# Shaping a minibinder against an ArsR family regulator

A lone tyrosine stands out in the binding site of this target, an ArsR family transcriptional regulator from Thermoprotei. It sits on a helix near a strand that pairs with the second strand of an 88-residue minibinder. All structures and outcomes here are computed, not measured.

Target sequence: MSQQQKQTKELRIVTRPVITIDSIRNDEFKIRLLYIIKHLESISEKALINLVYLLQTEAKVKFKYSFTTIGGVPFSKQLKDDIDILLYLGLVETDAVTRRLKLTSSGLEFLEKNPLNPEELNTLISSIDGLKSKVSAIEAEIDLTTKRVRGMRR

Starting binder: SRERLRRVLEEFLRENRGEYKSAEEIKSYLRRRLPDFKVESYRIRFLASSGIETIITASKGYPLDEFLEAIARTLSKYRAGDVSVSVQ

Backbone model:
Amino acid sequence: MSQQQKQTKELRIVTRPVITIDSIRNDEFKIRLLYIIKHLESISEKALINLVYLLQTEAKVKFKYSFTTIGGVPFSKQLKDDIDILLYLGLVETDAVTRRLKLTSSGLEFLEKNPLNPEELNTLISSIDGLKSKVSAIEAEIDLTTKRVRGMRR
Amino acid sequence: SRERLRRVLEEFLRENRGEYKSAEEIKSYLRRRLPDFKVESYRIRFLASSGIETIITASKGYPLDEFLEAIARTLSKYRAGDVSVSVQ
Repeated sequence: MSQQQKQTKELRIVTRPVITIDSIRNDEFKIRLLYIIKHLESISEKALINLVYLLQTEAKVKFKYSFTTIGGVPFSKQLKDDIDILLYLGLVETDAVTRRLKLTSSGLEFLEKNPLNPEELNTLISSIDGLKSKVSAIEAEIDLTTKRVRGMRR
Repeated sequence: SRERLRRVLEEFLRENRGEYKSAEEIKSYLRRRLPDFKVESYRIRFLASSGIETIITASKGYPLDEFLEAIARTLSKYRAGDVSVSVQ
């Protein structure tokens, strides 16, 4: 038996900073997310998730996300993780009052240094604009749901 | 078993969103949800809001108690809503 090795049972734990601004420079999907938020200026996380779902399924914008529907609402763990990464890198922030996502100055600077191809960007913006009425309806429904919960508590 | 481990970890994070839990509390939760669980060859990735990644790699047959303790200690560093998990 030329390959007699003892199987060593082990557990390894490695903790390191792995996600940096440099690591997303070539991540076309996160860059598209940044452009969506930039173009809309302010968007709730729930509306952003719905918009990306519609961009991927209806407008055929290329993303990597697998969606499920929870109570008629689209959800993707991969998309949630990517939004969280952009928040952690400080490229996106949550407004303290509205709780909506917006780009930071670092996020804007990142896009200036790492622009999408102009044709791809124009296509993306046109697709977003084609869905703006649906996004507005989603945001309005979120606001109404928030008012109902507050009213019920009174 | 990989799917089961992933589901239990995701359920913990969802159920405890916004809370810090001690390593003892987390380990107890995991032990209850994973009775008789046999450790396979896993690569578990935790991604924290701080931009810090923790990867736990386990060989098949590694002692369950120590495996769950390592996961519990990692998760106890963060609020449940500030970390995501994937299991390979």

Each design makes replacements in the parent sequence, meaning the best binder so far.

## 1. Ala58Glu + Gly61Glu

With Ala58Glu + Gly61Glu, the binder's hold is predicted to stay about the same. On the second strand, Glu58 rests against target Leu11, which alanine only grazes, while loop position 61 still just brushes target Lys9. Neither new charge finds a salt bridge, and the parent sequence stays.

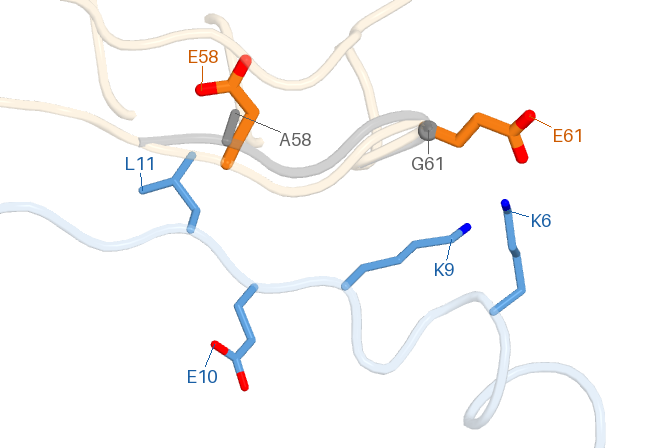
Ala58Glu + Gly61Glu near target Lys9, Glu10 and Leu11, with old side chains gray, new ones orange and target residues blue. The close-ups each come from a single predicted structure, whose polar contacts are dashed; a bond that most other predictions lack is treated as absent in the text.

## 2. Glu53Ala + Ile55Leu + Glu66Tyr

Here Glu53Ala + Ile55Leu + Glu66Tyr keeps predicted binding steady and is not retained. In the parent sequence, strand residues 53 and 55 pair with the backbone of target Arg16 and Val14, and helical Glu66 skims target Leu11. Alanine cannot keep Glu53's salt bridge to target Arg16, but no reliable pose emerges to show the consequences.

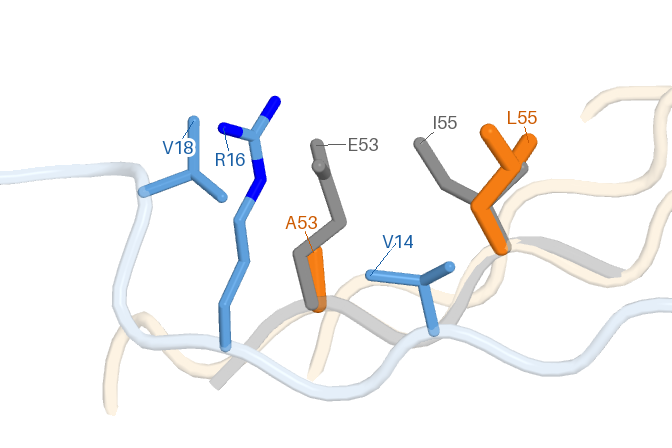
Glu53Ala + Ile55Leu overlaid on the parent pose, beside target Val14, Arg16 and Val18.

## 3. Ser49Val

According to the model, Ser49Val likely has no effect on binding, so serine stays. This loop serine lies against target Tyr88 and hydrogen-bonds to it through the backbone. Valine could in principle do both, but its placement is uncertain.

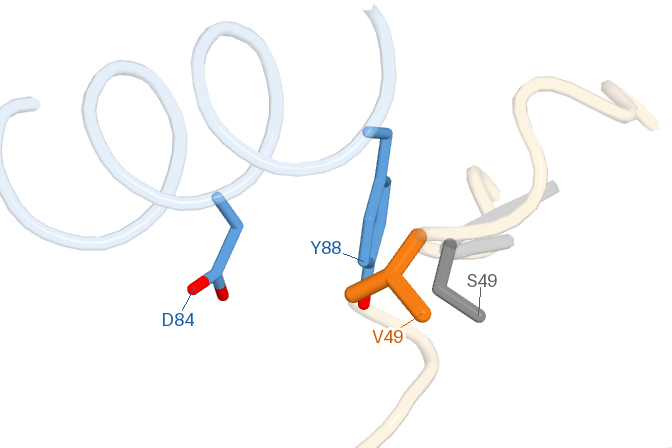
Ser49Val overlaid on the parent pose, beside target Asp84 and Tyr88.

## 4. Ile55Val

Checked in silico, Ile55Val looks like a wash and is set aside. Both residues make the same backbone hydrogen bond with target Val14. Strand pairing uses main-chain atoms, which probably explains why a smaller side chain is tolerated.

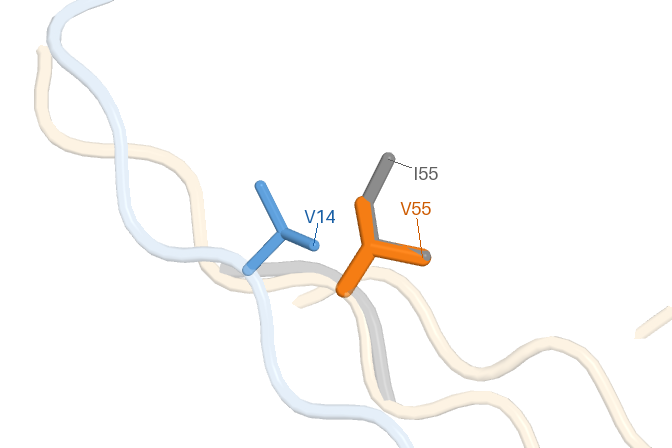
Ile55Val opposite target Val14.

## 5. Glu10Gln + Ser49Asn + Ser84Asn

Adding Glu10Gln + Ser49Asn + Ser84Asn is expected to make binding no different. Binder positions 10, on the first helix, and 84, on the third strand, have no lasting target contact before or after. Asn49 gives up serine's contacts with target Tyr88, suggesting that they are dispensable. The parent sequence stands.

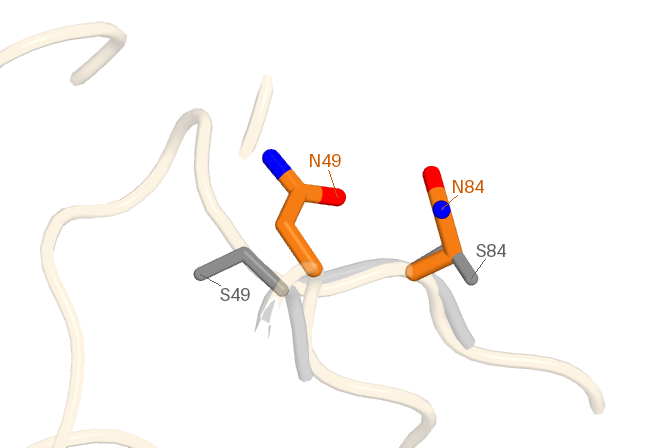
Ser49Asn + Ser84Asn, with no target residue near enough to draw.

## 6. Tyr20Arg + Ile55Val

Introduced into the parent sequence, Tyr20Arg + Ile55Val produces a predicted gain in binding, and both are carried forward. Loop residue Tyr20 has no stable target partner, whereas arginine reaches target Leu87, lying against it and hydrogen-bonding to its backbone. Val55 keeps the strand pairing and is neutral alone in design 4, so Arg20 is the likelier cause.

The binder also shifts: Ile52 meets target Ile19 and Tyr88, while Glu53 loses its salt bridge to target Arg16.

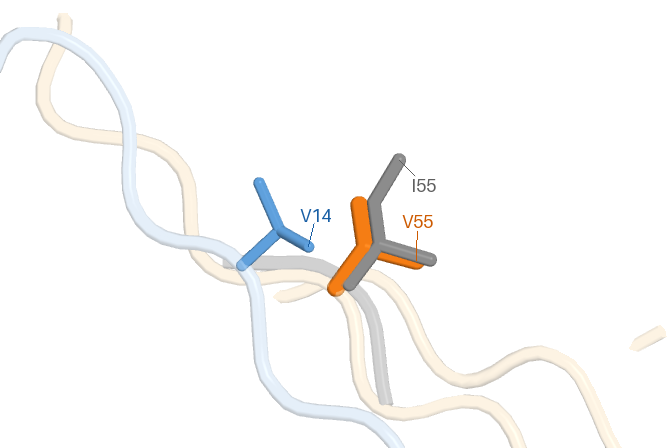
Ile55Val beside target Val14.

## 7. Phe37Leu + Ser49Pro

With Phe37Leu + Ser49Pro present, the modelled hold is about unchanged, and neither is kept. Loop position 37 remains off the interface. Ser49, whose backbone now bonds to target Lys77, becomes a proline that only grazes that lysine. Again, the serine's contacts appear to matter little.

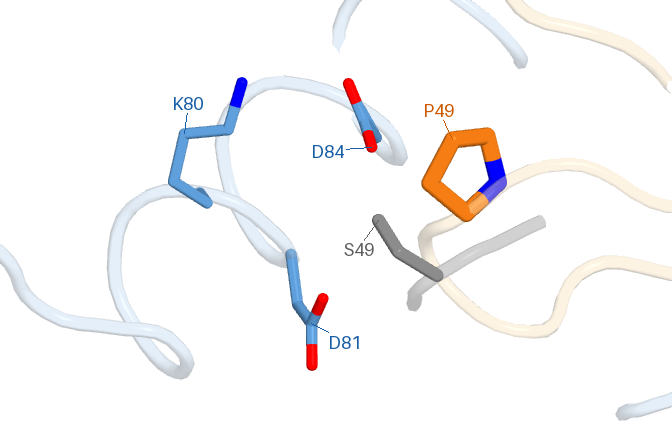
Ser49Pro near target Lys80, Asp81 and Asp84.

## 8. Ser49Val + Tyr78His

Here Ser49Val + Tyr78His lowers predicted binding and is dropped. The parent's loops use Ser49 to bond with target Lys77 and Tyr78 to lean on target Tyr88. Ser49Val is neutral in an earlier parent, but without a trustworthy pose the loss cannot be assigned to either replacement.

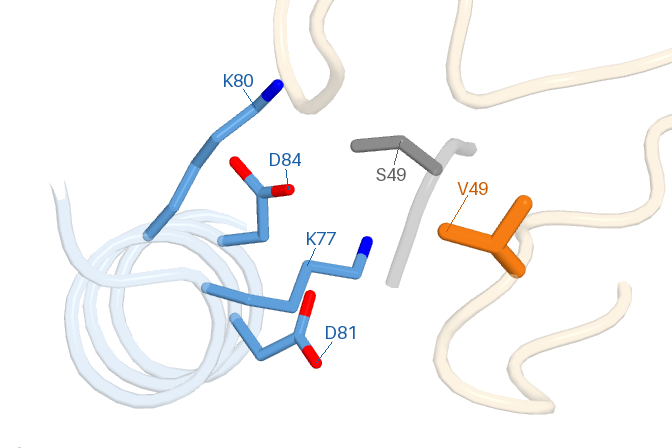
Ser49Val near target Lys77, Lys80, Asp81 and Asp84.

## 9. Lys21Phe + Tyr78His + Ala80Ile

The model indicates that Lys21Phe + Tyr78His + Ala80Ile likely enhances binding greatly, and all three loop replacements join the parent sequence. Lys21 holds a positive charge close to target Arg99. Phenylalanine removes that repulsion and lays its ring against target Arg99 and Met152, and binder Phe12 and Tyr29 also gather on that methionine.

His78 trades tyrosine's contact with target Tyr88 for a faint touch on target Asp84, and position 80 still lacks a steady partner. Phe21 offers the most plausible explanation, although no design isolates it.

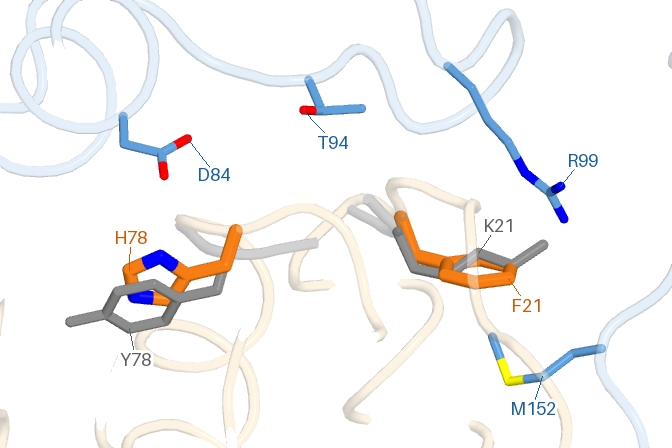
Lys21Phe + Tyr78His with target Asp84, Thr94, Arg99 and Met152.

## 10. Arg20Ile

In silico, Arg20Ile looks like a major downgrade, so arginine stays. In the current parent, Arg20 forms salt bridges with target Glu45 and Asp84. Isoleucine still touches target Leu87 and adds Thr94, but hydrophobic contact apparently cannot make up for the lost charge pairing.

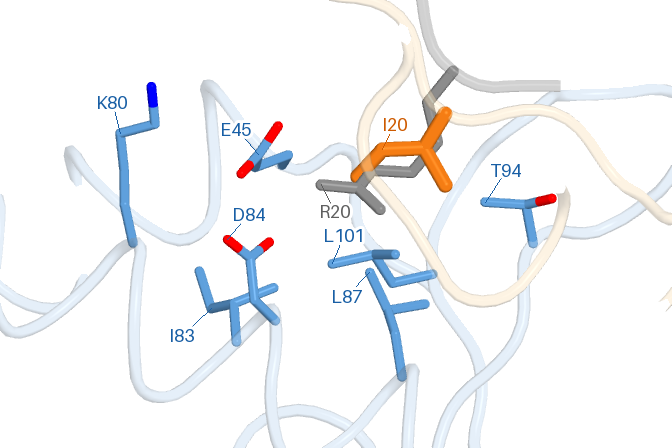
Arg20Ile among target Glu45, Asp84, Leu87 and Thr94.

## 11. Glu19Tyr + Phe21Gln

Adding Glu19Tyr + Phe21Gln is predicted to make binding far weaker, and both are discarded. In the parent loop, Glu19 pairs with the charge of target Arg99, while Phe21 covers that arginine and target Met152. Losing both acid and ring plausibly undoes this patch, though the variant cannot be placed reliably.

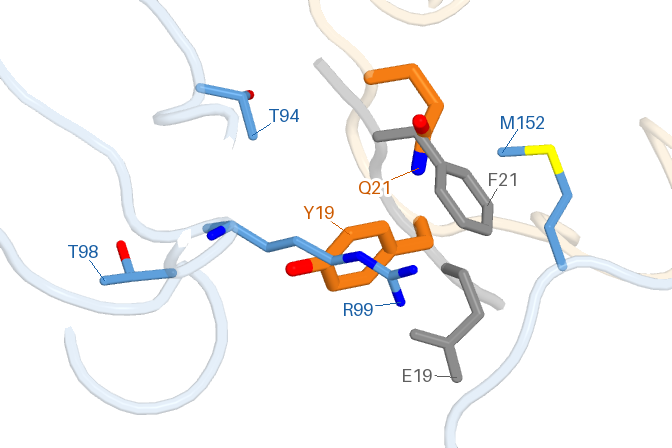
Glu19Tyr + Phe21Gln overlaid on the parent pose, near target Arg99 and Met152.

## 12. Leu9Ile

Placed in the parent sequence, Leu9Ile produces a gain in computed binding and is kept. Neither residue at this first-helix position steadily touches the target. Elsewhere, binder Arg20 settles against target Glu45, and binder Asp82 against target Lys80. A change in the binder's internal packing is possible, but the contacts do not establish the cause.

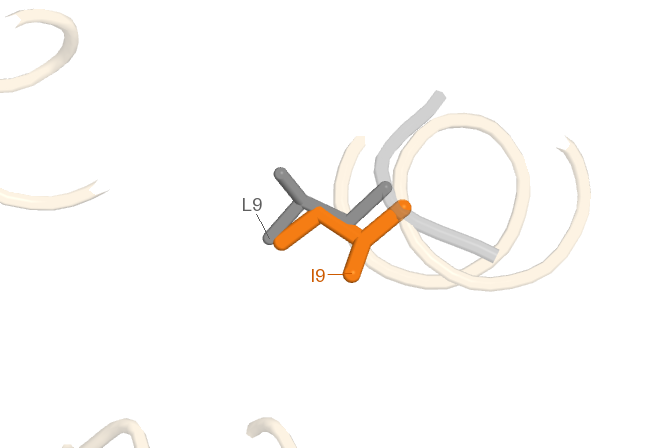
Leu9Ile, with no target residue within drawing range.

## 13. Glu15Gln + Glu25Asp

With Glu15Gln + Glu25Asp, the binder's hold is expected to loosen sharply, so the parent sequence stays. Glu15, on the first helix, only skims target Arg153. Glu25, on the second, forms a salt bridge with target Arg99 and lies against it and Met152. Neither replacement keeps a lasting contact, and binder Phe12 and Phe21 also leave target Met152. Aspartate preserves the charge but may be too short, although its effect is not isolated.

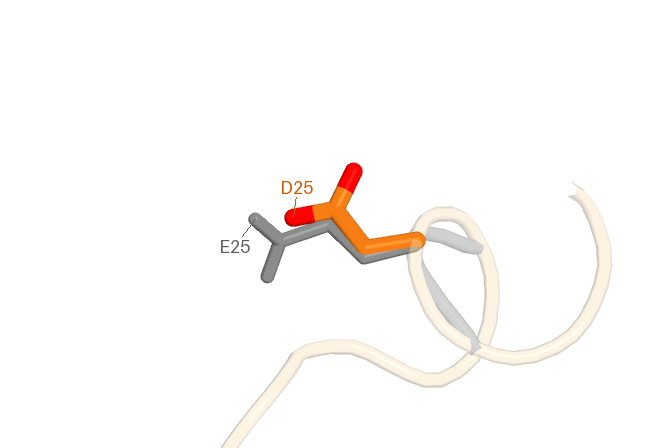
Glu25Asp, with no target residue close enough to show.

## 14. Ile56Phe + Tyr62Gln + Arg79Pro

Here Ile56Phe + Tyr62Gln + Arg79Pro lowers modelled binding greatly and is rejected. In the parent, strand residue Ile56 fits against target Leu11 and Ile13. In the loops, Tyr62 covers target Glu10 and Leu11, and Arg79 forms a salt bridge with target Glu45. Added bulk, a lost ring or a lost charge could each hurt, and there is no dependable pose to distinguish them.

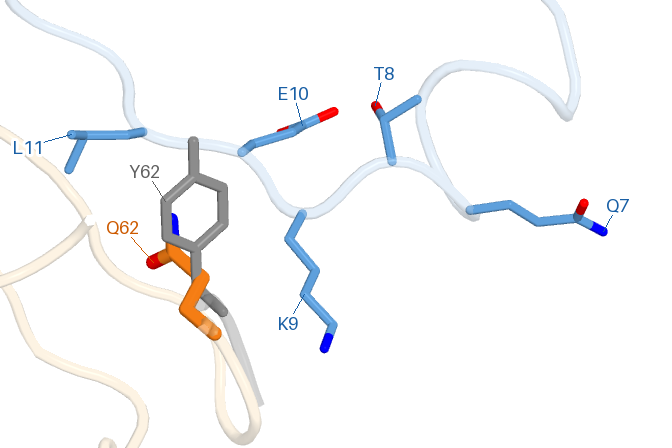
Tyr62Gln near target Lys9, Glu10 and Leu11.

## 15. Ser50Trp + Glu53Asp

By the model's account, Ser50Trp + Glu53Asp likely diminishes binding severely, and neither is kept. Asp53 preserves the backbone pairing with target Arg16. Loop residue Ser50 touches target Asp81, while tryptophan also spreads over target Ile19, Asp84, Ile85 and Tyr88.

Meanwhile, binder Arg20, Phe21 and Ser22 lose their close fit with target Glu45, Arg99 and Ala96, respectively. The large ring may gain its contacts by displacing more valuable ones.

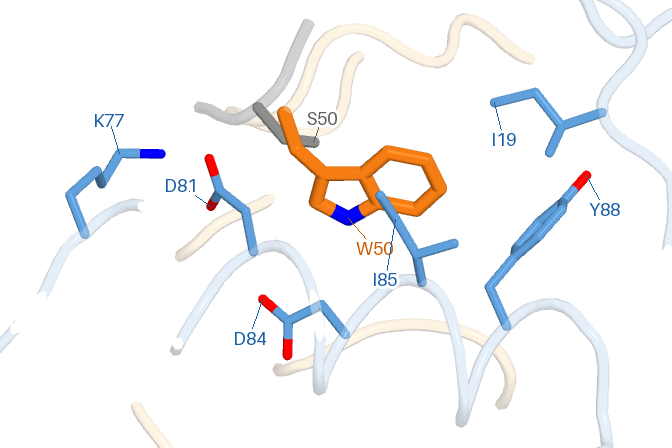
Ser50Trp among target Ile19, Asp81, Asp84, Ile85 and Tyr88.

## 16. Asn16Leu + Arg20Lys

Checked computationally, Asn16Leu + Arg20Lys looks like a large downgrade and is not adopted. Loop residue Asn16 only brushes target Met152 and Arg153, whereas Arg20 bridges target Glu45 and Asp84. Lysine retains the charge but lacks arginine's broad, forked hydrogen-bonding group. That explanation is tentative, since two residues change and the pose is unresolved.

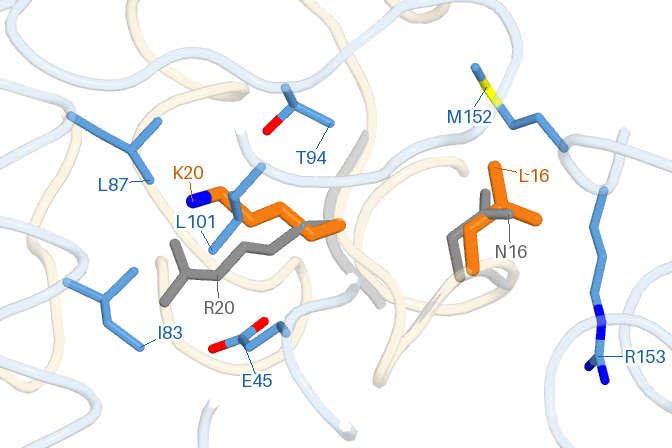
Asn16Leu + Arg20Lys overlaid on the parent pose, near target Glu45, Leu87, Met152 and Arg153.

## What this target wants

The best design overall is design 12, carrying Leu9Ile + Tyr20Arg + Lys21Phe + Ile55Val + Tyr78His + Ala80Ile. Its interface is confidently modelled, and its predicted binding is far better than the starting binder's.

Final binder: SRERLRRVIEEFLRENRGERFSAEEIKSYLRRRLPDFKVESYRIRFLASSGIETVITASKGYPLDEFLEAIARTLSKHRIGDVSVSVQ

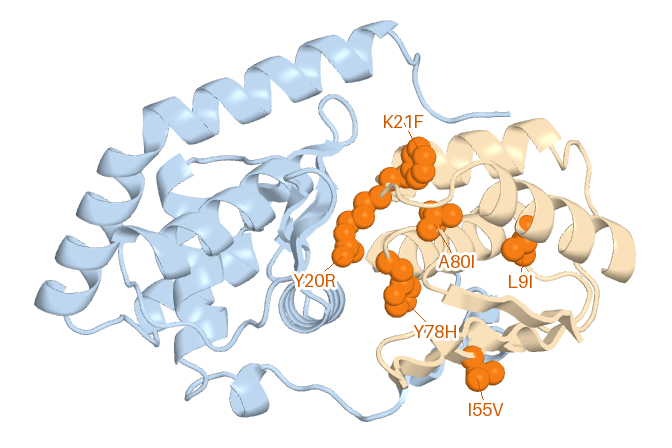
The final complex, with the target pale blue, the binder pale orange and side chains that differ from the start as orange spheres.

The predictions favor a binder strand whose positions 53, 55 and 57 pair with the backbone of target Arg16, Val14 and Arg12. Hydrophobic side chains accompany it: Ile56 and Tyr62 against target Leu11, and Ile52 against target Ile19 and Tyr88. That tyrosine also hydrogen-bonds with binder Thr54 and His78.

Beyond the strand, they favor arginine at binder position 20 for target Glu45 and Asp84, an aromatic ring at 21 for target Arg99 and Met152, and glutamates at 19 and 25 for target Arg99. Isoleucine at 9 seems to help indirectly, while 49 and 55 tolerate some variation.

They argue against isoleucine at binder position 20 and, less certainly because replacements come in groups, against lysine at 20, lysine or glutamine at 21, a shorter acid at 25 and a bulky ring at 50.